The starting design was a three-helix minibinder of 67 residues, directed against the chromosome partitioning protein ParA from Gammaproteobacteria. All structures and binding effects described here were computed, not measured.

Target: MSKRFPAEHSAIYTGTVRHRRLGRVLHHFRYRVFMMYLDLDELQDVVSRSPLWSASGPALAWFRRRDYLDPETPSLDEAVRQRVFAASGERPTGPIRVLTNLRYFGYLINPITCYYVFDDQEHLRFIVAEVTNTPWDESTPYVIPCSPGRDVCHHRFAKQLHVSPFMPMDMEYRWHSTTPAETLNLNLQNWRLGRQAFNASLSLQRQEATASNLNRVLLTYPLMTAKVGLGIYWQAMRLWLKRIPIQPHQRPTHATIKHTNQTDKKSDAGMQRQE

Starting design: MTLRDALEELGIPNIDFFENGMTDETYREAMRQLREKRKQRLSEFQRELADVVELQIALAYAFWKAQ

Structure prediction before any mutation:
Amino acid sequence: MSKRFPAEHSAIYTGTVRHRRLGRVLHHFRYRVFMMYLDLDELQDVVSRSPLWSASGPALAWFRRRDYLDPETPSLDEAVRQRVFAASGERPTGPIRVLTNLRYFGYLINPITCYYVFDDQEHLRFIVAEVTNTPWDESTPYVIPCSPGRDVCHHRFAKQLHVSPFMPMDMEYRWHSTTPAETLNLNLQNWRLGRQAFNASLSLQRQEATASNLNRVLLTYPLMTAKVGLGIYWQAMRLWLKRIPIQPHQRPTHATIKHTNQTDKKSDAGMQRQE
Amino acid sequence: MTLRDALEELGIPNIDFFENGMTDETYREAMRQLREKRKQRLSEFQRELADVVELQIALAYAFWKAQ
Repeated sequence: MSKRFPAEHSAIYTGTVRHRRLGRVLHHFRYRVFMMYLDLDELQDVVSRSPLWSASGPALAWFRRRDYLDPETPSLDEAVRQRVFAASGERPTGPIRVLTNLRYFGYLINPITCYYVFDDQEHLRFIVAEVTNTPWDESTPYVIPCSPGRDVCHHRFAKQLHVSPFMPMDMEYRWHSTTPAETLNLNLQNWRLGRQAFNASLSLQRQEATASNLNRVLLTYPLMTAKVGLGIYWQAMRLWLKRIPIQPHQRPTHATIKHTNQTDKKSDAGMQRQE
Repeated sequence: MTLRDALEELGIPNIDFFENGMTDETYREAMRQLREKRKQRLSEFQRELADVVELQIALAYAFWKAQ
């Protein structure tokens, strides 16, 4: 009977992350996850359904603009469109819907953010993929082109190499994704010399973004919510209980010292007074 | 929580890509250190964090290679 409500594109997606590395030793893992799929035009209305969620200020679940693409541009919508135009020369005018995680309990643990860029006929034209929270300054988003009218976006990419006609590609990544619907599937494979070196997949099911479901996911998925907070608190308490001197583990010695020393030597020239 | 904070929580020393950027070598070393850490007895939280961190590094490497 909920079909009488206005059609809504935003949703909660829940499911499983799977990762396999294929090499000398097979390595794999699997974990449960939820991700928010938010139409940027619906975002404020959706998150305001629960007092625990907000897009306008701090909350237990906080959509904070500066956690996402190009924070110097105030509108996330515009930032995404600018990146698509810069990469492709096209600027689709349809909706933008983001698959991501918000800042839960003050912490953002977000392995990937995907911006789904649609044309005005609701065909998926691009996906902008970004890894956030990296320690280097250039988190370069990658723009993935999608063929209109197809349910699956398939894209291959590799470093451009002209090195050998006998081995035309050093390594290749293959992206496969579905347009979000009742299910959401995303797969990234790495191929080296005809062998699959790695496989990562996300398999999700849609849930309605009701106030009840918004509150429920904060309690059900503790890795992304309470476990991070409790883990950090537990570590702080453990270090406090071990006030007796113990081998320091947090201090990087060689790499930090080498770069700091080089910078200090060059900055000694700055002892000249400005005039 | 940044990726650096997560790696410090796992007790893994700073990885070269924090200073030298993402390269093939720094990626391989990061993955090697994660593999060595997983040989130790990890709490459930540490294992889940390591899984997310490993995926995050692999995706960052993939997009770096695409540049």

Helix 3 supplied most of the interface, with its F63 among target I112, A129, V131, Y142, F157 and W175. Binder L3 and F17 rested on the target loop carrying P135 and W136.

## Variant 1: N14D/F45L/D51S

Binder N14 had no steady contact, while in helix 3, F45 touched target V228 and D51 lay against target F29 and Y31. The variant ranked higher and became the template, the design on which further replacements were made. L45 reached target K227 as well as V228, S51 kept both aromatic neighbours, and D14 stayed free. Binder E9 also met target I232. Removing a charge beside aromatic rings may have helped, though no replacement was tested alone.

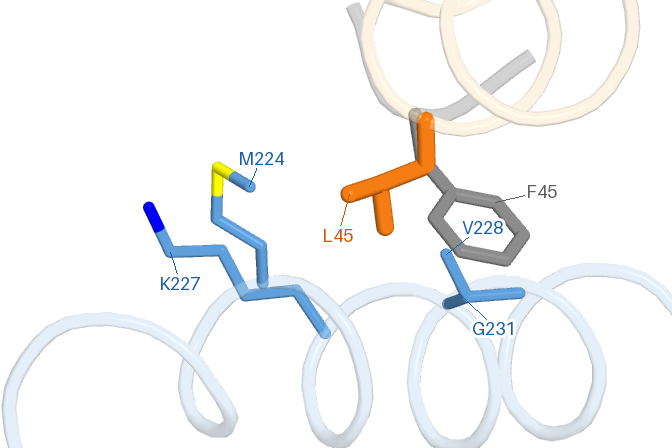
F45L near target K227 and V228, with the old side chain gray, the new one orange and target residues blue. Throughout, dashed lines are the polar contacts of just the one model drawn; the text follows the consensus of the predictions, so the two can differ.

## Variant 2: R38H/L45E

R38, in binder helix 2, rested on target H27, and L45 on target K227 and V228. The result was a predicted gain, and both replacements were kept. In a shifted pose, H38 lay against target F29, E45 only grazed K227, and binder E54 lost its hydrogen bond to H27. Histidine may suit the aromatic patch, but the contacts did not clearly explain the gain.

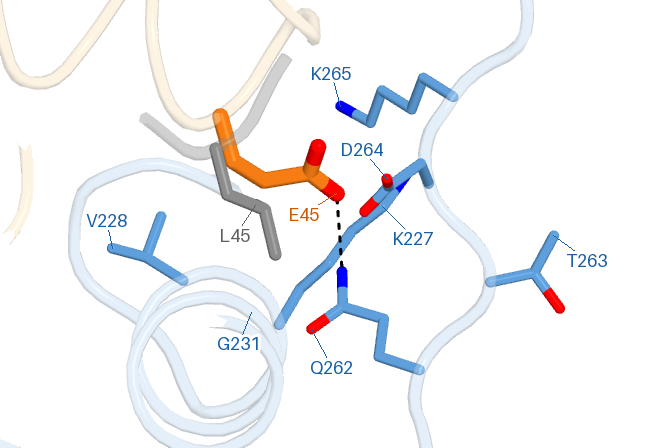
L45E beside target K227, V228 and G231.

## Variant 3: A6S/W64Y

Binder A6, in helix 1, had no stable target partner, and W64, in helix 3, just brushed target T140. This variant ranked far lower. Neither position changed its contacts, yet the pose moved and binder V52 left target I109. Serine favors helices less than alanine does, so the cause may have lain within the binder.

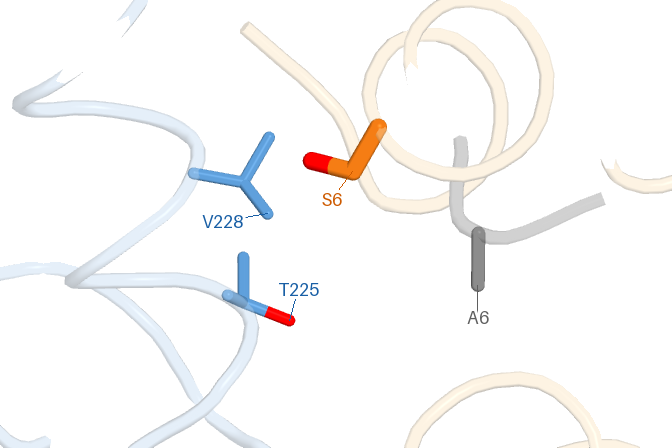
A6S near target T225 and V228, with the old binder laid onto the new pose.

## Variant 4: E45L/A50I

Both replacements fell in helix 3, where E45 skimmed target K227 and A50 made no lasting contact. Ranking higher, this variant became the template. L45 again covered target K227 and V228, while I50 stayed off the target. As the pose shifted, binder L10 reached target G231 and I232, and binder E48 formed a salt bridge with K227, although binder M22 left target W136. Leucine plausibly suited the nonpolar surface of the valine and the lysine stem, but the earlier gain with glutamate suggested that its value depended on context.

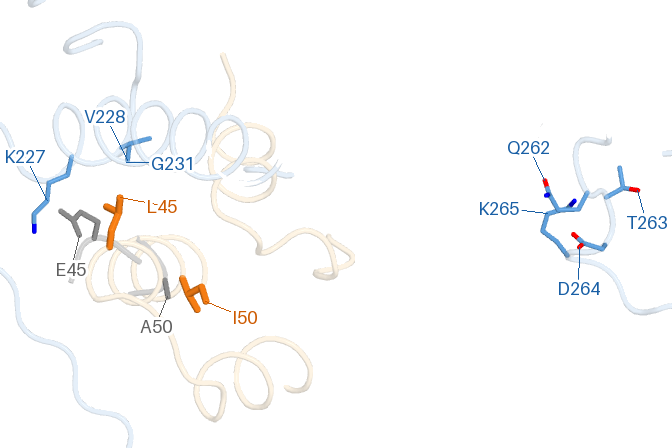
E45L and A50I, with target K227, V228 and G231.

## Variant 5: A6S/A58L

In the new template, binder A6 touched target Y107, and A58, in helix 3, touched target F198. A large predicted loss followed. No reliable pose emerged, so contacts could not explain it, although A6S had now appeared in both losing variants.

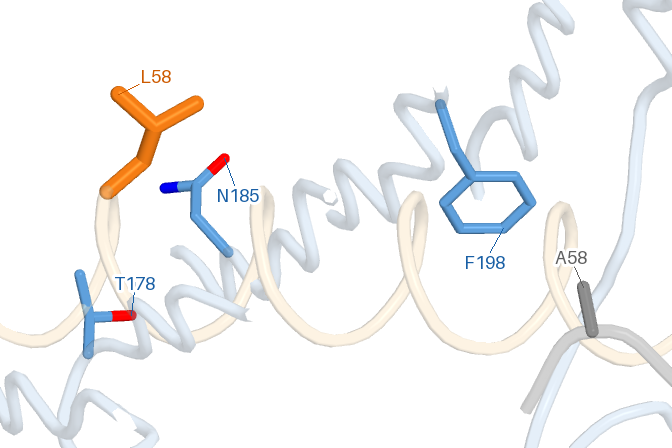
A58L near target F198, with the variant laid onto the template's pose.

## Variant 6: L45Y/E54K/A66G

Along helix 3, L45 covered target K227 and V228, E54 lay on target H19 and formed a salt bridge with R21, and A66 met target Y142 and F157. The variant fell far below the template. Its placement was uncertain. Lysine would face a like charge at R21, glycine could loosen the helix end, and tyrosine would add bulk, so any of them might have contributed.

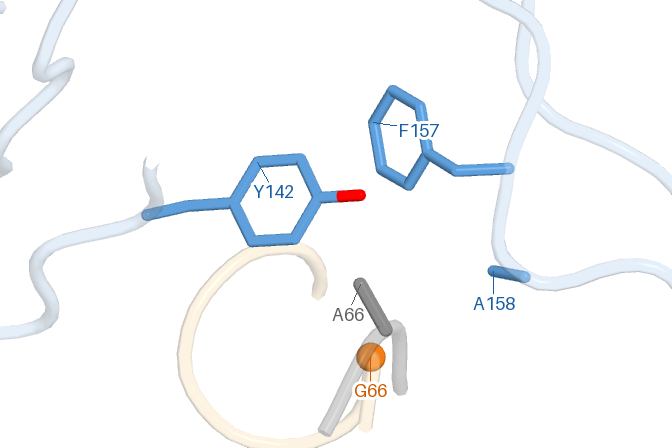
A66G beside target Y142 and F157, with the variant laid onto the template's pose.

## Variant 7: H38R/A58L

Binder H38 lay against target H27 and F29, and A58 against target F198. The ranking was essentially unchanged, and the template stayed. R38 retained F29 but not H27, while L58 still touched F198. Leucine apparently fitted here, which pointed toward A6S as the trouble in variant 5.

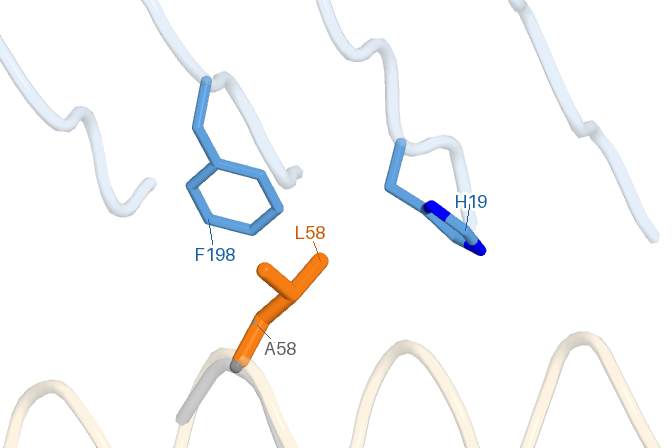
A58L with target H19 and F198.

## Variant 8: M1L/L49N/L55V

The binder's N-terminal M1 touched target Y107. In helix 3, L49 met target V228, and L55 met target H19 and P111. Together the replacements brought a large predicted loss. With no dependable pose, the reason remained open: asparagine would put a polar amide against V228, and the shorter valine might fall short of H19 and P111.

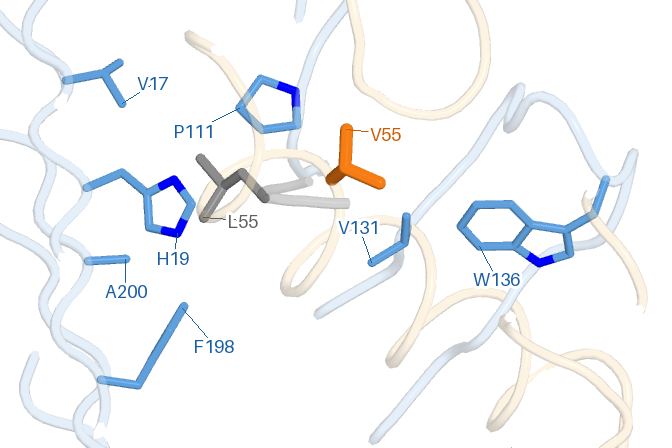
L55V near target H19 and P111, with the variant laid onto the template's pose.

## Variant 9: L45F/L55A/A62K

This variant altered L45, on target K227 and V228; L55, on target H19 and P111; and A62, on target F157 and Y173. It ranked much lower and could not be placed with confidence. Alanine probably gave up nonpolar packing at 55, while lysine would force a long, charged chain into an aromatic site. Phenylalanine at 45 had bound in a defined pose in the starting model, making it a weaker suspect.

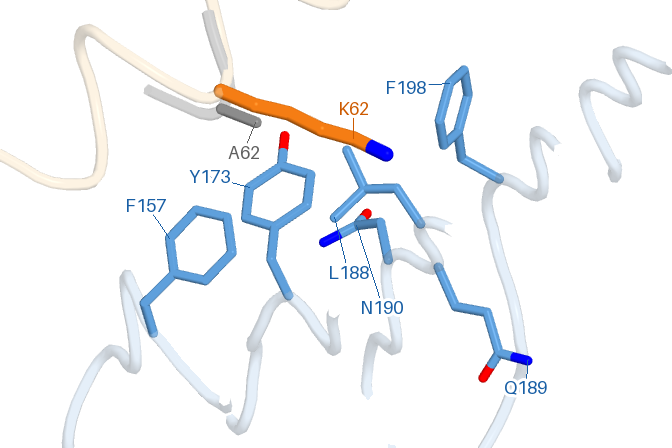
A62K beside target F157 and Y173, with the variant laid onto the template's pose.

## Variant 10: A6S/T26S

Binder A6 rested on target Y107, whereas T26, in helix 2, had no steady partner. The predicted loss was large. S6 only grazed target Y107 and I232, and S26 remained free. Binder F63 gained contacts, but its helix 1 residues L3 and L10 lost target P135 and G231, respectively. Every variant carrying A6S had lost heavily, suggesting that serine unsettled helix 1, though it was never tested alone.

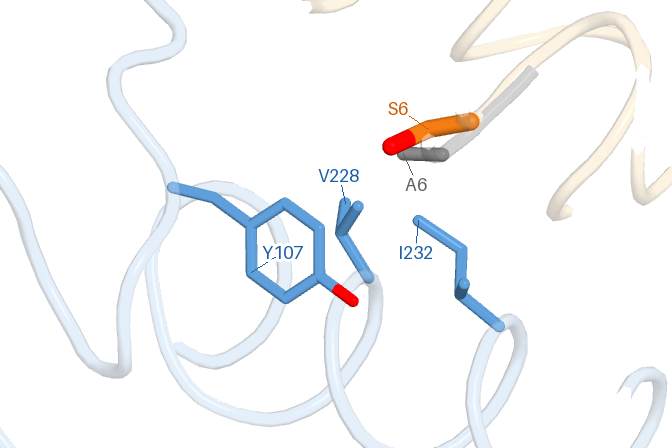
A6S with target Y107, V228 and I232.

## Variant 11: H38G/E54T

Binder H38 contacted target H27 and F29, and E54 contacted target H19 and R21. Replacing both sent the ranking far down. Neither G38 nor T54 held a steady contact, and in the shifted pose binder R4, E9 and L10 lost contacts too. Losing the ring packing and the R21 salt bridge together probably loosened the binder's hold on the target strands.

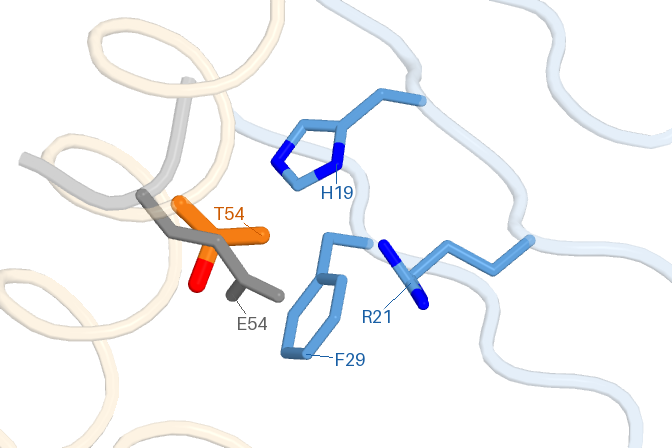
E54T near target H19, R21 and F29.

## Variant 12: E9W/A60V/A62F

E9, in helix 1, touched target I232. In helix 3, A60 sat against target V131, W136 and T140, and A62 against target F157 and Y173. These larger side chains ranked far lower. W9 added target A236 and F62 added target L188, but V60 kept only V131. Binder Q56 also lost target T134, and binder F63 lost F157. Extra bulk may have disturbed the close fit of helix 3 despite the new contacts.

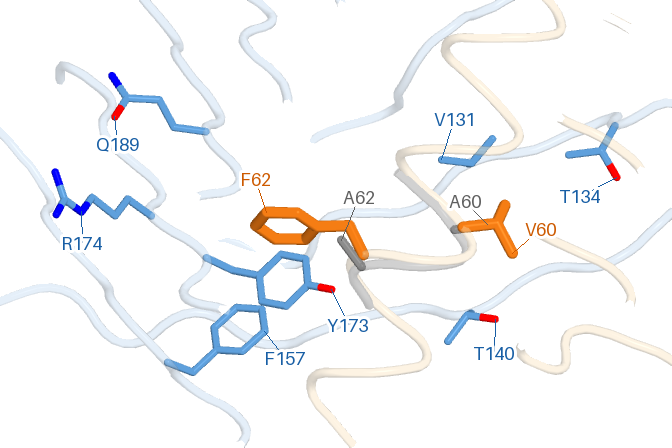
A62F and A60V, with target V131, T140, F157 and Y173.

## Variant 13: F18Y/E54K

F18, in a binder loop, leaned on target W136, and E54 paired with target R21 beside H19. A steep predicted loss resulted, with no trustworthy pose. Repulsion between K54 and R21 was a likely cause, consistent with the other losses on removing this glutamate, but the added hydroxyl at 18 could also have mattered.

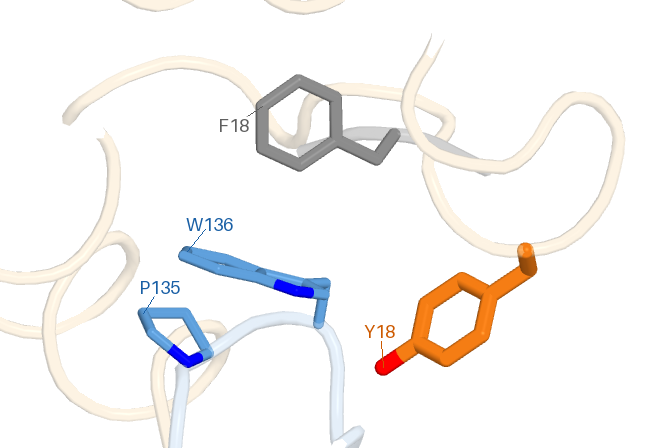
F18Y beside target P135 and W136, with the variant laid onto the template's pose.

## Variant 14: F17L/M31E

Binder F17, in the same loop, covered target P135 and W136, while M31, in helix 2, lay along target R21. The pair ranked well below the template, a large loss. No convincing pose was found. Leucine may have packed less well than a ring against proline and tryptophan, and any attraction between E31 and R21 was evidently not enough.

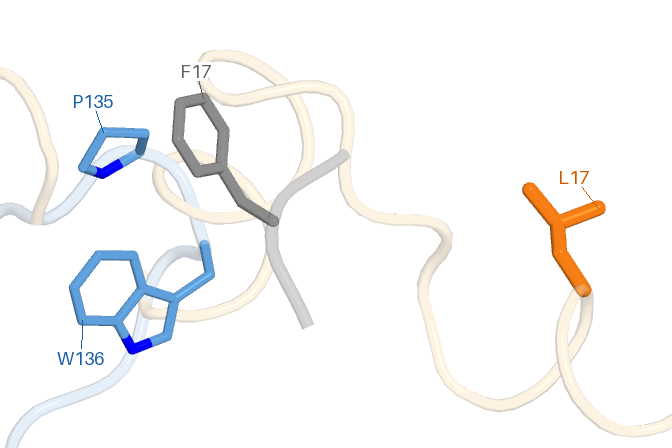
F17L beside target P135 and W136, with the variant laid onto the template's pose.

## The resulting design

Variant 4 was the best overall. It carried N14D/R38H/F45L/A50I/D51S, ranked far higher than the starting design and had a confidently predicted interface.

Final design: MTLRDALEELGIPDIDFFENGMTDETYREAMRQLREKHKQRLSELQRELISVVELQIALAYAFWKAQ

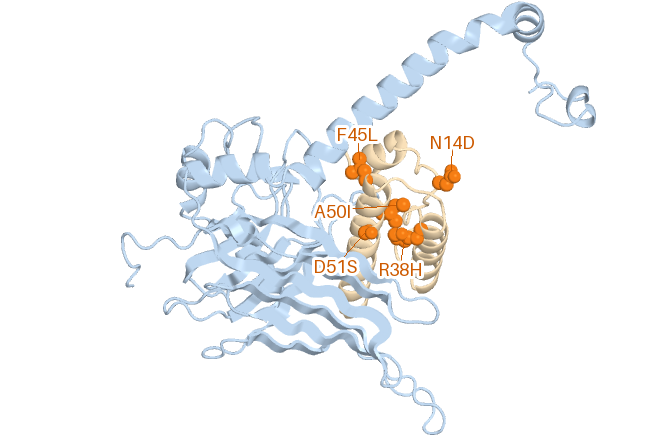
The final complex, with the target pale blue, the binder pale orange and side chains differing from the start as orange spheres.

## What the target wants

The predictions favored a closely fitted, largely nonpolar helix 3. Binder L55 and L59 lay around target P111, F63 occupied the site lined by target V131, Y142, F157 and W175, and Q56 hydrogen-bonded to the backbone of target N110. Small alanines suited binder positions 60, 62 and 66, while 58 tolerated leucine.

Around this core, the favored design placed leucines 45 and 49 on target V228, glutamates 48 and 54 against target K227 and R21, H38 on target H27 and F29, and phenylalanines 17 and 18 on target W136.

Replacements always came in groups, so individual effects remain inferred. With that caveat, the predictions argued against serine at binder position 6, removing the acid at 54, shortening L55, putting a polar residue at 49, and adding bulk or charge around 60 and 62.